A tyrosine on a helix, beside a stretch of loop and strand that carries a methionine, acidic residues and neighboring isoleucines, marks this site on 5-methylcytosine-specific restriction enzyme A from Bacillota. The binder is a nanobody. All structures and binding effects here are predicted by computer, and none has been measured at the bench.

The target, possibly a single domain of the enzyme: MPNKDDFLKEIQKLLNGAKSKGASYIDINSGEVHRSLGGYPGKKHAMPSCCDAMYELMKDNDEIISAPQSGKGASLTIRYYI

The starting nanobody: QVQLVESGGGLVQAGDSLTLSCAASGRTSSIAAMGWFRQHPGKEREFVASILVFIDRTYYADSVKGRFTISRDDVKNMVYLQMNSLKPEDTAVYYCAAMDEVGPVRDIDVYDYWGQGTQVTVSS

Folding the sequences together gives this model.
Amino acid sequence: MPNKDDFLKEIQKLLNGAKSKGASYIDINSGEVHRSLGGYPGKKHAMPSCCDAMYELMKDNDEIISAPQSGKGASLTIRYYI
Amino acid sequence: QVQLVESGGGLVQAGDSLTLSCAASGRTSSIAAMGWFRQHPGKEREFVASILVFIDRTYYADSVKGRFTISRDDVKNMVYLQMNSLKPEDTAVYYCAAMDEVGPVRDIDVYDYWGQGTQVTVSS
Repeated sequence: MPNKDDFLKEIQKLLNGAKSKGASYIDINSGEVHRSLGGYPGKKHAMPSCCDAMYELMKDNDEIISAPQSGKGASLTIRYYI
Repeated sequence: QVQLVESGGGLVQAGDSLTLSCAASGRTSSIAAMGWFRQHPGKEREFVASILVFIDRTYYADSVKGRFTISRDDVKNMVYLQMNSLKPEDTAVYYCAAMDEVGPVRDIDVYDYWGQGTQVTVSS
């Protein structure tokens, strides 16, 4: 089961990849990040830790494109500006 | 259902301050974000400011950044817009808006609930 540090590393990898491609932003979805590291969907998943990692990496100008009412769930999508 | 009621509008002179208030009632626990839009005569509503409920983040239109401040009182279900250094260009009807699910805060189409509007007039 991935932990928060695993999610932080994966998200940073995605951000670095977007930067190397010259992108001005990247939209990252929590469900997709968790699926890529495994353990989701399933009875025991770490979606709250995935979302916490995504929020931790947000900068002031980054935008939430979608989120569930609670702010943590598989629909969380953040636009990170590069 | 959610009902929104704005107050605090009026006629002021350039350089003055005003505070707008928005009272939310009904199923307010469903609200994920609240914001302010404004409509100049003959124009479409434009984004002014927004505040998220589940995380401490605020957003502002460039034209008001540094002059306007949005804030929220969780206990009273109130959102405020403090408007400082008002200019004639700020003259508009100001609308409170809210959304159940978070979408892009600058996108008028993602807001589910709207107030009736309050007029702000800034004379030179």

Numbering is sequential along each chain, with no antibody scheme applied. The nanobody's second binding loop, CDR2, reaches target Tyr55 and the loop that follows it. CDR3 lies against the strand around target Ile64, and CDR1 meets target Gln69. Each mutant is built from and compared with the working design, the best one so far.

The first mutant changes Ser30 to His and Arg57 to Lys. Ser30 grazes target Gln69, while Arg57 rests on target Met58 and hydrogen-bonds to the backbone of Lys59 and Asp60. Predicted binding is about the same, so the starting design stays. Lys57 keeps the bond to target Asp60 and adds a salt bridge there, but loses arginine's other contacts, and binder Arg106 loses its salt bridge to target Glu63. Gains and losses may cancel.

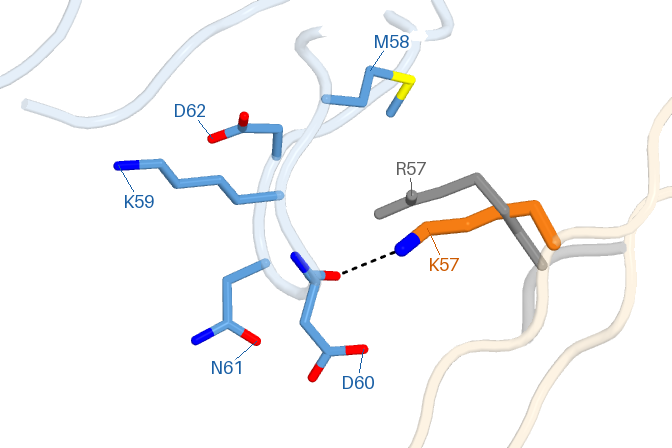
Arg57 to Lys beside target Met58 to Asp62, with the old side chain gray, the new one orange and the target blue. Here and below, any dashes link polar atoms that lie close in one sampled model; the text follows the consensus of the predictions, so the two can differ.

Next come Phe54 to Tyr and Arg106 to Ser. Phe54 sits against target Tyr55, Ile64, Ser70 and Gly71, and Arg106 pairs with target Glu63. The mutant is predicted to diminish binding. It has no reliable placement on the target, so the cause is open: the added hydroxyl may be costly to bury, and serine cannot make the salt bridge.

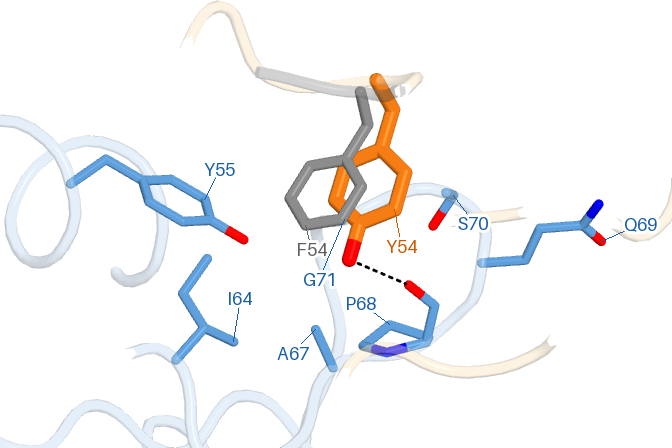
Phe54 to Tyr among target Tyr55, Ile64 and Ala67 to Gly71.

Ser29 to Phe is paired with Pro104 to Ile. The backbone of Ser29 hydrogen-bonds to target Gln69, and Pro104 lies on target Ile65. Modelled binding diminishes, and no dependable complex emerges. Proline restricts the backbone as well as offering a nonpolar surface, so its removal may loosen CDR3, though the phenylalanine could also be responsible.

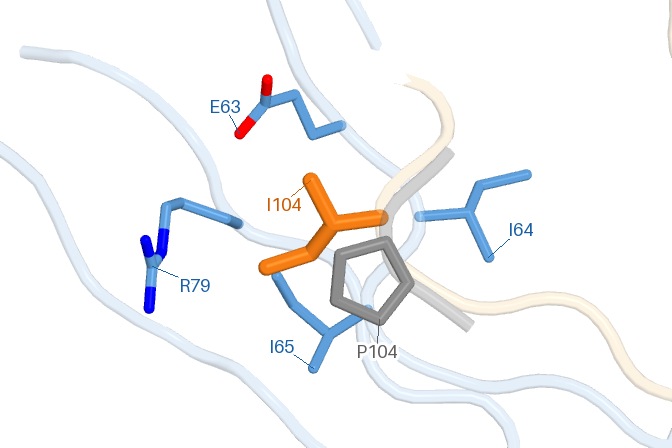
Pro104 to Ile near target Glu63, Ile64, Ile65 and Arg79.

Asp107 to Asn and Val110 to Leu alter CDR3 residues that have no lasting contact with the target. Together they are predicted to boost binding, and both enter the working design. Neither new side chain engages the target, and binder Phe54 loses its contact with target Ser70, so the interface does not explain the gain. An effect on loop shape is possible.

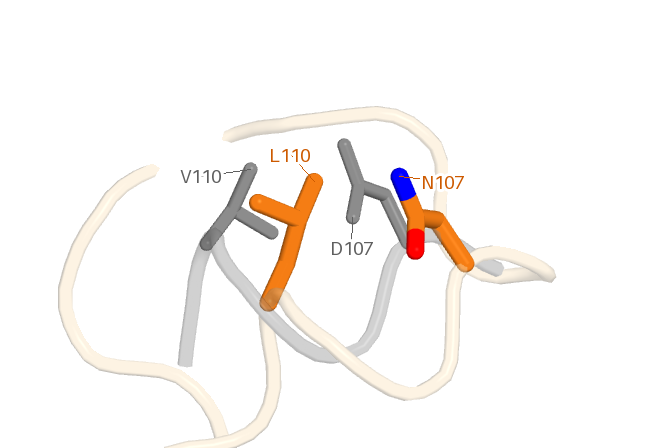
Asp107 to Asn and Val110 to Leu, with no target residue close enough to draw.

The next mutant takes Val102 to Phe and Pro104 to Trp. Val102 nestles against target Ile64 and Ala67, and Pro104 against Ile65. Predicted binding diminishes sharply. The nanobody cannot be placed with confidence, perhaps because large rings do not fit where compact side chains let CDR3 approach the strand.

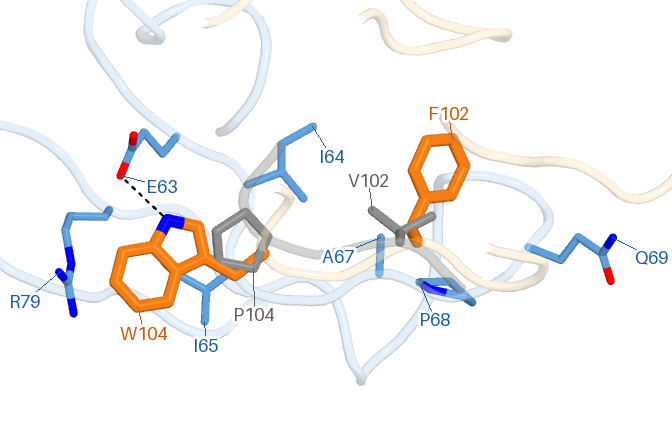
Val102 to Phe and Pro104 to Trp by target Ile64, Ile65 and Ala67.

Val53 to Ser comes with Asn107 to Asp, which restores the original residue. Neither position touches the target steadily. Binding is predicted to hold level, and the working design is unchanged. The new residues also stay clear of the target. The tolerance for aspartate hints that binder Leu110 mattered more in the earlier gain, although no mutant tests it alone.

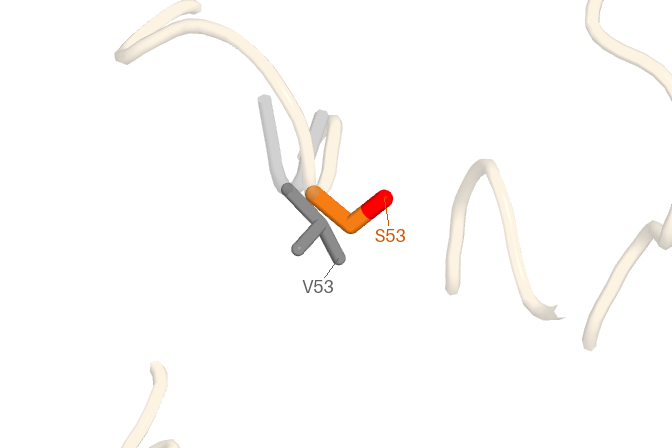
Val53 to Ser, with no target residue within drawing range.

Another mutant combines Ser30 to Asn with Arg106 to Tyr. Ser30 only brushes target Gln69, whereas Arg106 forms the salt bridge to target Glu63. The pair is predicted to diminish binding greatly, leaving no trustworthy arrangement to inspect. Trading a flexible positive side chain for a neutral ring beside a glutamate is one plausible cost.

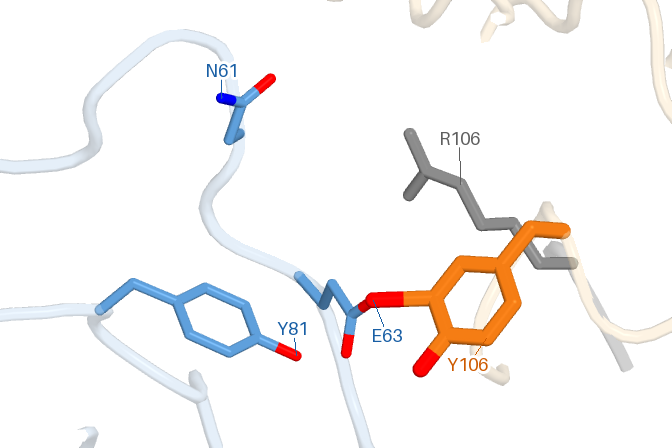
Arg106 to Tyr near target Asn61, Glu63 and Tyr81.

Tyr59 to Arg and Pro104 to Asn involve both main loops. Binder Tyr59 hydrogen-bonds to the backbone of target Asp62, and Pro104 covers target Ile65. Computed binding is much diminished, and the docking is uncertain. Arginine may fail to reproduce the hydroxyl's geometry, and polar asparagine is probably a poor partner for isoleucine.

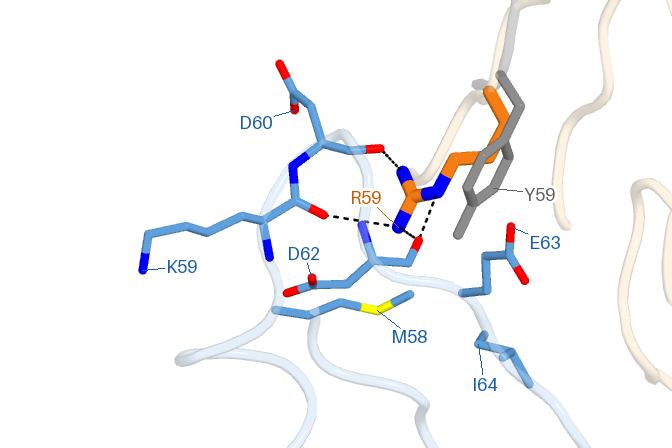
Tyr59 to Arg near target Met58, Asp60, Asp62 and Ile64.

Ser30 to Pro now accompanies Arg57 to Lys. Ser30 skims target Gln69, and Arg57 lies along target Met58 while bonding to the backbone of Lys59, Asp60 and Asp62. The prediction is essentially unchanged, and neither substitution is kept. Pro30 remains peripheral. Lys57 holds on to target Met58 and Asp60, suggesting that another long, positive side chain can do much of arginine's job.

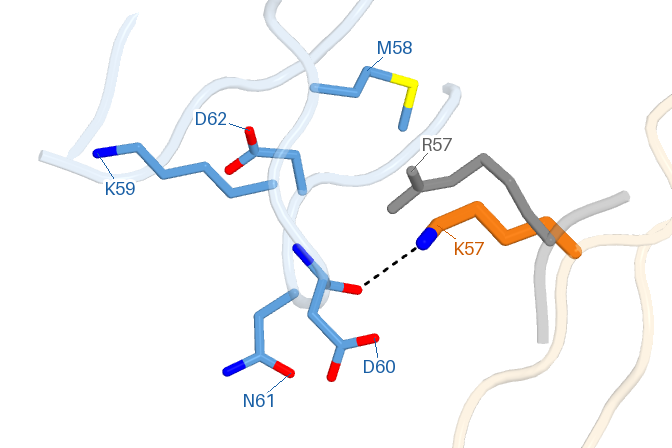
Arg57 to Lys against the target loop from Met58 to Asp62.

Tyr59 to Gln and Arg106 to Leu replace the partners of the target's Asp62 backbone and Glu63 side chain, respectively. This mutant is predicted to diminish binding. Gln59 makes only glancing contact with target Asp60 and Asp62, and Leu106 finds no stable partner. The lost hydrogen bond, the lost salt bridge or both could account for the decline.

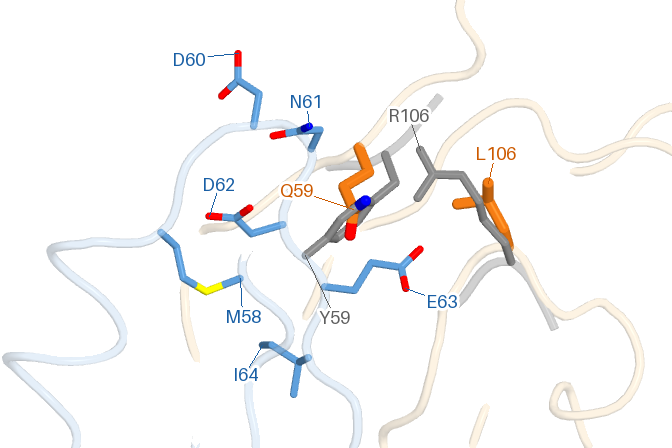
Tyr59 to Gln and Arg106 to Leu near target Asp60, Asp62 and Glu63.

Leu52 to Tyr is tried with Asn107 to Asp. Leu52 scarcely reaches target Ile64, and Asn107 has no regular target contact. The combination is predicted to boost binding greatly and becomes the working design, which now carries Tyr52 and Leu110 with Asp107 restored. Tyr52 presses against target Ile64, while Asp107 stays out of the interface. A broad ring covering the isoleucine is the likelier explanation, since the same reversion at 107 brought no gain in its earlier pairing.

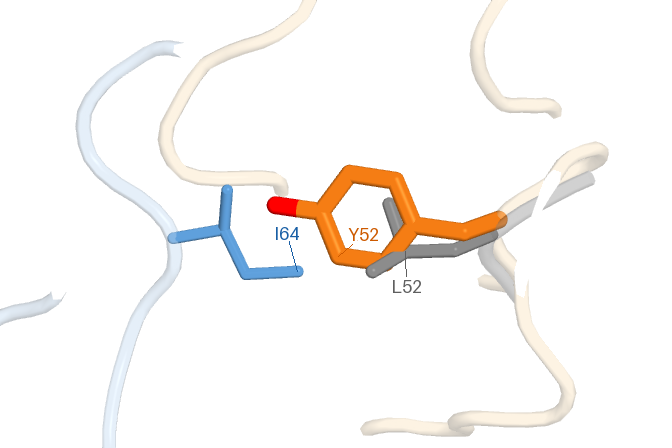
Leu52 to Tyr beside target Ile64.

Ile55 to Trp and Arg57 to Tyr both fall in CDR2. Binder Ile55 leans on target Tyr55, and Arg57 holds target Met58 and the backbone just beyond it. Modelled binding diminishes steeply, with no convincing bound position. Tryptophan may crowd the helix, and tyrosine lacks arginine's charge and its spread of hydrogen-bond donors.

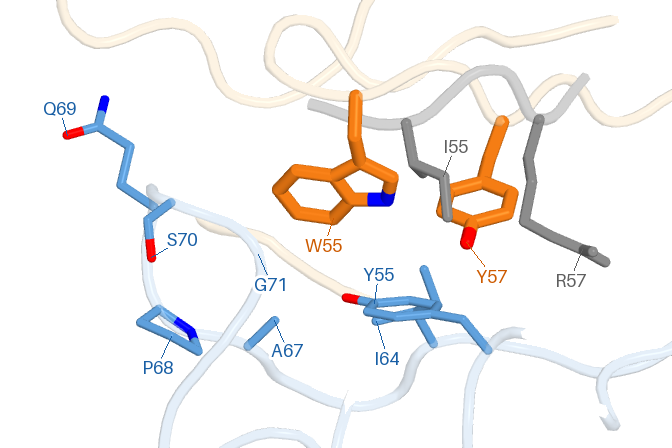
Ile55 to Trp and Arg57 to Tyr, with target Tyr55, Ile64 and Ala67 to Gly71.

Then come Tyr59 to Asn and Val102 to Leu. Tyr59 bonds to the backbone of target Asp62, and Val102 now rests on target Ala67. The substitutions are predicted to diminish binding. Asn59 keeps the bond, but the nanobody shifts, with Leu102 lying on target Ile64, Ile65 and Ser66. New contacts form, including a hydrogen bond from binder Tyr52 to the backbone of target Ile64. They apparently do not make up for the bonds lost from binder Arg57 to target Lys59 and Asp60, and from binder Ser30 to target Gln69.

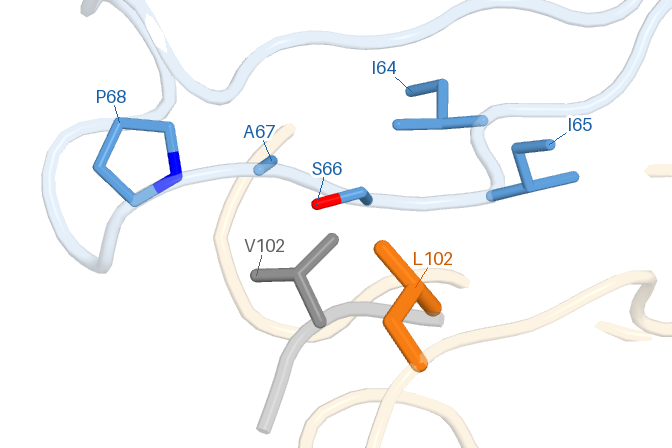
Val102 to Leu along target Ile64 to Pro68.

Asp100 to His and Arg106 to Glu change the charges on CDR3. Asp100 lightly touches target Gln69, and in this working design Arg106 only grazes target Asn61 and Glu63. Predicted binding diminishes. His100 remains at the margin, but Glu106 puts a negative charge close to target Glu63, making repulsion a likely contributor.

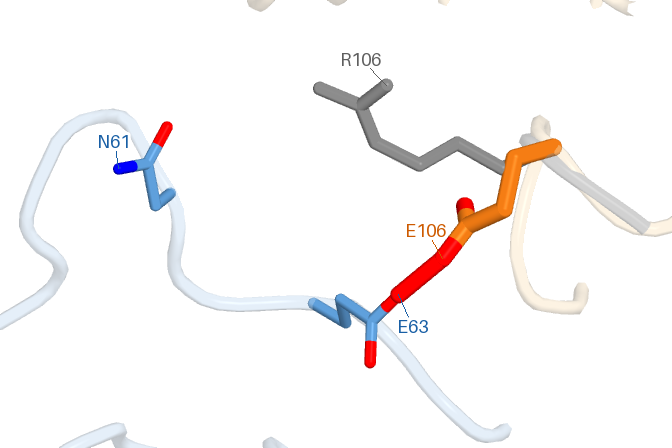
Arg106 to Glu beside target Asn61 and Glu63.

In the next mutant, Arg57 to Phe joins Gly103 to Trp. Arg57 grips the target loop at Met58, Lys59, Asp60 and Asp62, while Gly103 just brushes target Ile64 and Ile65. Binding is predicted to diminish a great deal. Phe57 keeps the Met58 contact but none of the hydrogen bonds, and Trp103 gains little contact for its bulk. Binder Arg106 regains its bridge to target Glu63 without rescuing the mutant. The missing bonds may be the problem, as may the loss of glycine's flexibility.

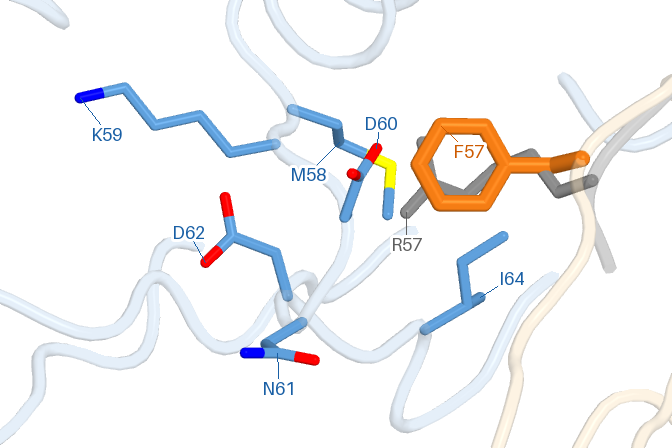
Arg57 to Phe near target Met58 to Asp62 and Ile64.

Ala32 to Ser is coupled with Arg57 to Tyr. Ala32 sits at the fringe of target Gln69, and Arg57 has the same hold on the target loop. Computed binding is strongly diminished. Ser32 stays peripheral, while Tyr57 rests on target Met58 and bonds to the backbone of target Tyr55 instead of the loop. Contact with the methionine seems insufficient without a positive group directed at the loop's backbone oxygens.

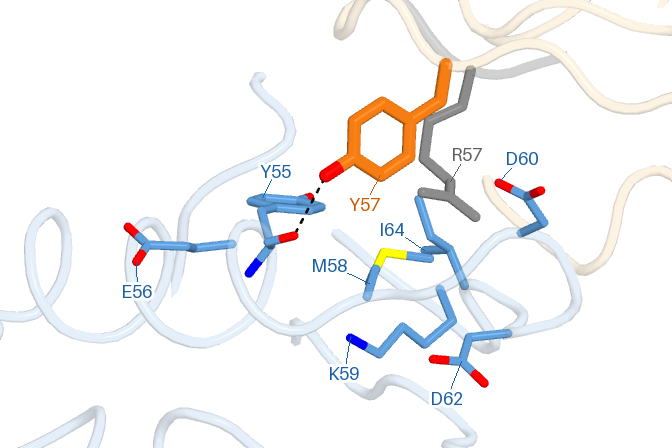
Arg57 to Tyr near target Tyr55, Met58, Lys59, Asp60 and Asp62.

Tyr52 to Lys and Pro104 to Tyr replace the residues covering target Ile64 and Ile65, respectively. The mutant is predicted to diminish binding severely, and its position on the target is unresolved. Lysine may bring a charge onto a nonpolar patch, while tyrosine may be too bulky for proline's place.

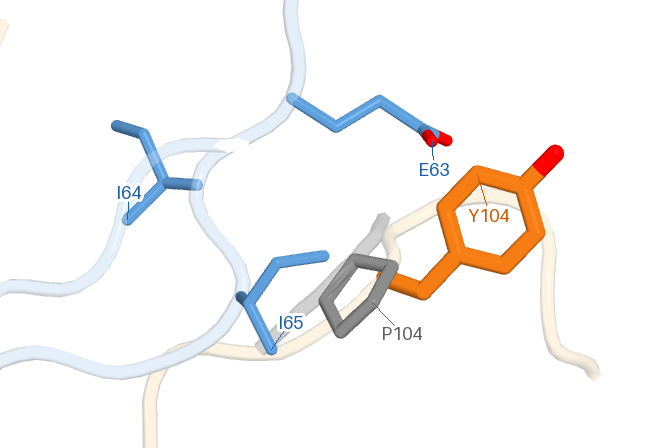
Pro104 to Tyr, laid onto the earlier design's pose, beside target Glu63, Ile64 and Ile65.

Tyr52 to Phe is combined with Arg57 to Ser. Tyr52 lies on target Ile64, and Arg57 spans target Met58 and the adjoining backbone. Modelled binding diminishes heavily, with no reliable structure for the complex. Serine is probably too short to stand in for arginine, but a role for the tyrosine hydroxyl cannot be excluded.

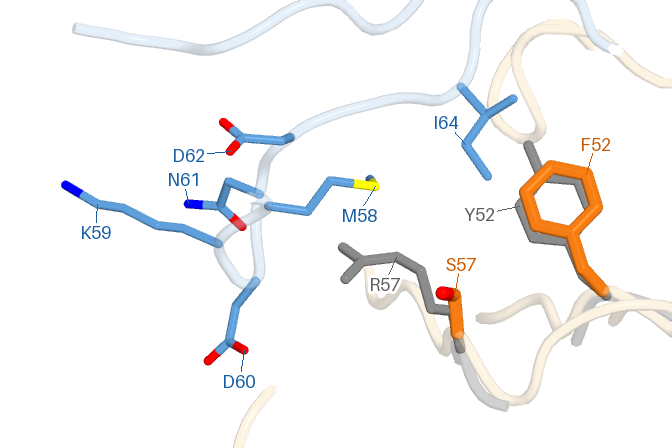
Tyr52 to Phe and Arg57 to Ser near target Met58 to Asp62 and Ile64.

Val102 to Lys comes with Arg106 to Gln. Val102 contacts target Ala67, and Arg106 hovers at the edge of target Asn61 and Glu63. Together they are predicted to diminish binding sharply. No credible bound arrangement results, possibly because lysine is long and charged where valine meets a small nonpolar surface.

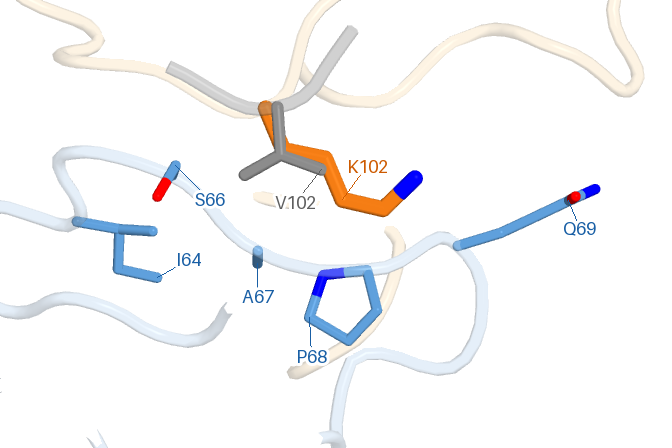
Val102 to Lys near target Ile64 and Ser66 to Gln69.

The best design overall differs from the start by Leu52 to Tyr and Val110 to Leu. It is predicted to bind far better than the starting nanobody, though confidence in its modelled interface is only moderate.

Its sequence: QVQLVESGGGLVQAGDSLTLSCAASGRTSSIAAMGWFRQHPGKEREFVASIYVFIDRTYYADSVKGRFTISRDDVKNMVYLQMNSLKPEDTAVYYCAAMDEVGPVRDIDLYDYWGQGTQVTVSS

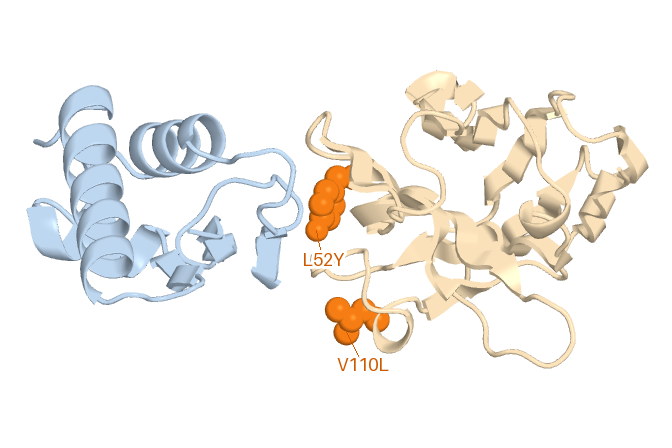
The final complex, with the target pale blue, the binder pale orange and the changed side chains, Tyr52 and Leu110, as orange spheres.

The predictions favor a binder that covers the target's nonpolar strand and hydrogen-bonds to the loop before it. In the best design, aromatic rings at binder positions 52 and 54 cover target Ile64, and binder Ile55 meets target Tyr55. In CDR3, compact Val102 and Pro104 fit against target Ala67 and Ile65. Binder Leu110 may help indirectly, while CDR1 reaches target Gln69 through the backbone of position 30, where histidine and proline were also tolerated.

For the target loop from Met58 to Asp62, the predictions favor a long, positive side chain at binder position 57. Arginine can lie on the methionine and donate hydrogen bonds to the backbone, and lysine does about as well. Tyrosine is preferred at binder position 59, and arginine at 106, near target Glu63.

Because the substitutions came in pairs, these preferences are inferences. With that caution, the predictions argue against aromatic or short residues at binder position 57, larger or polar ones at 102 and 104, a charge over target Ile64, and a neutral or acidic replacement for the arginine facing target Glu63.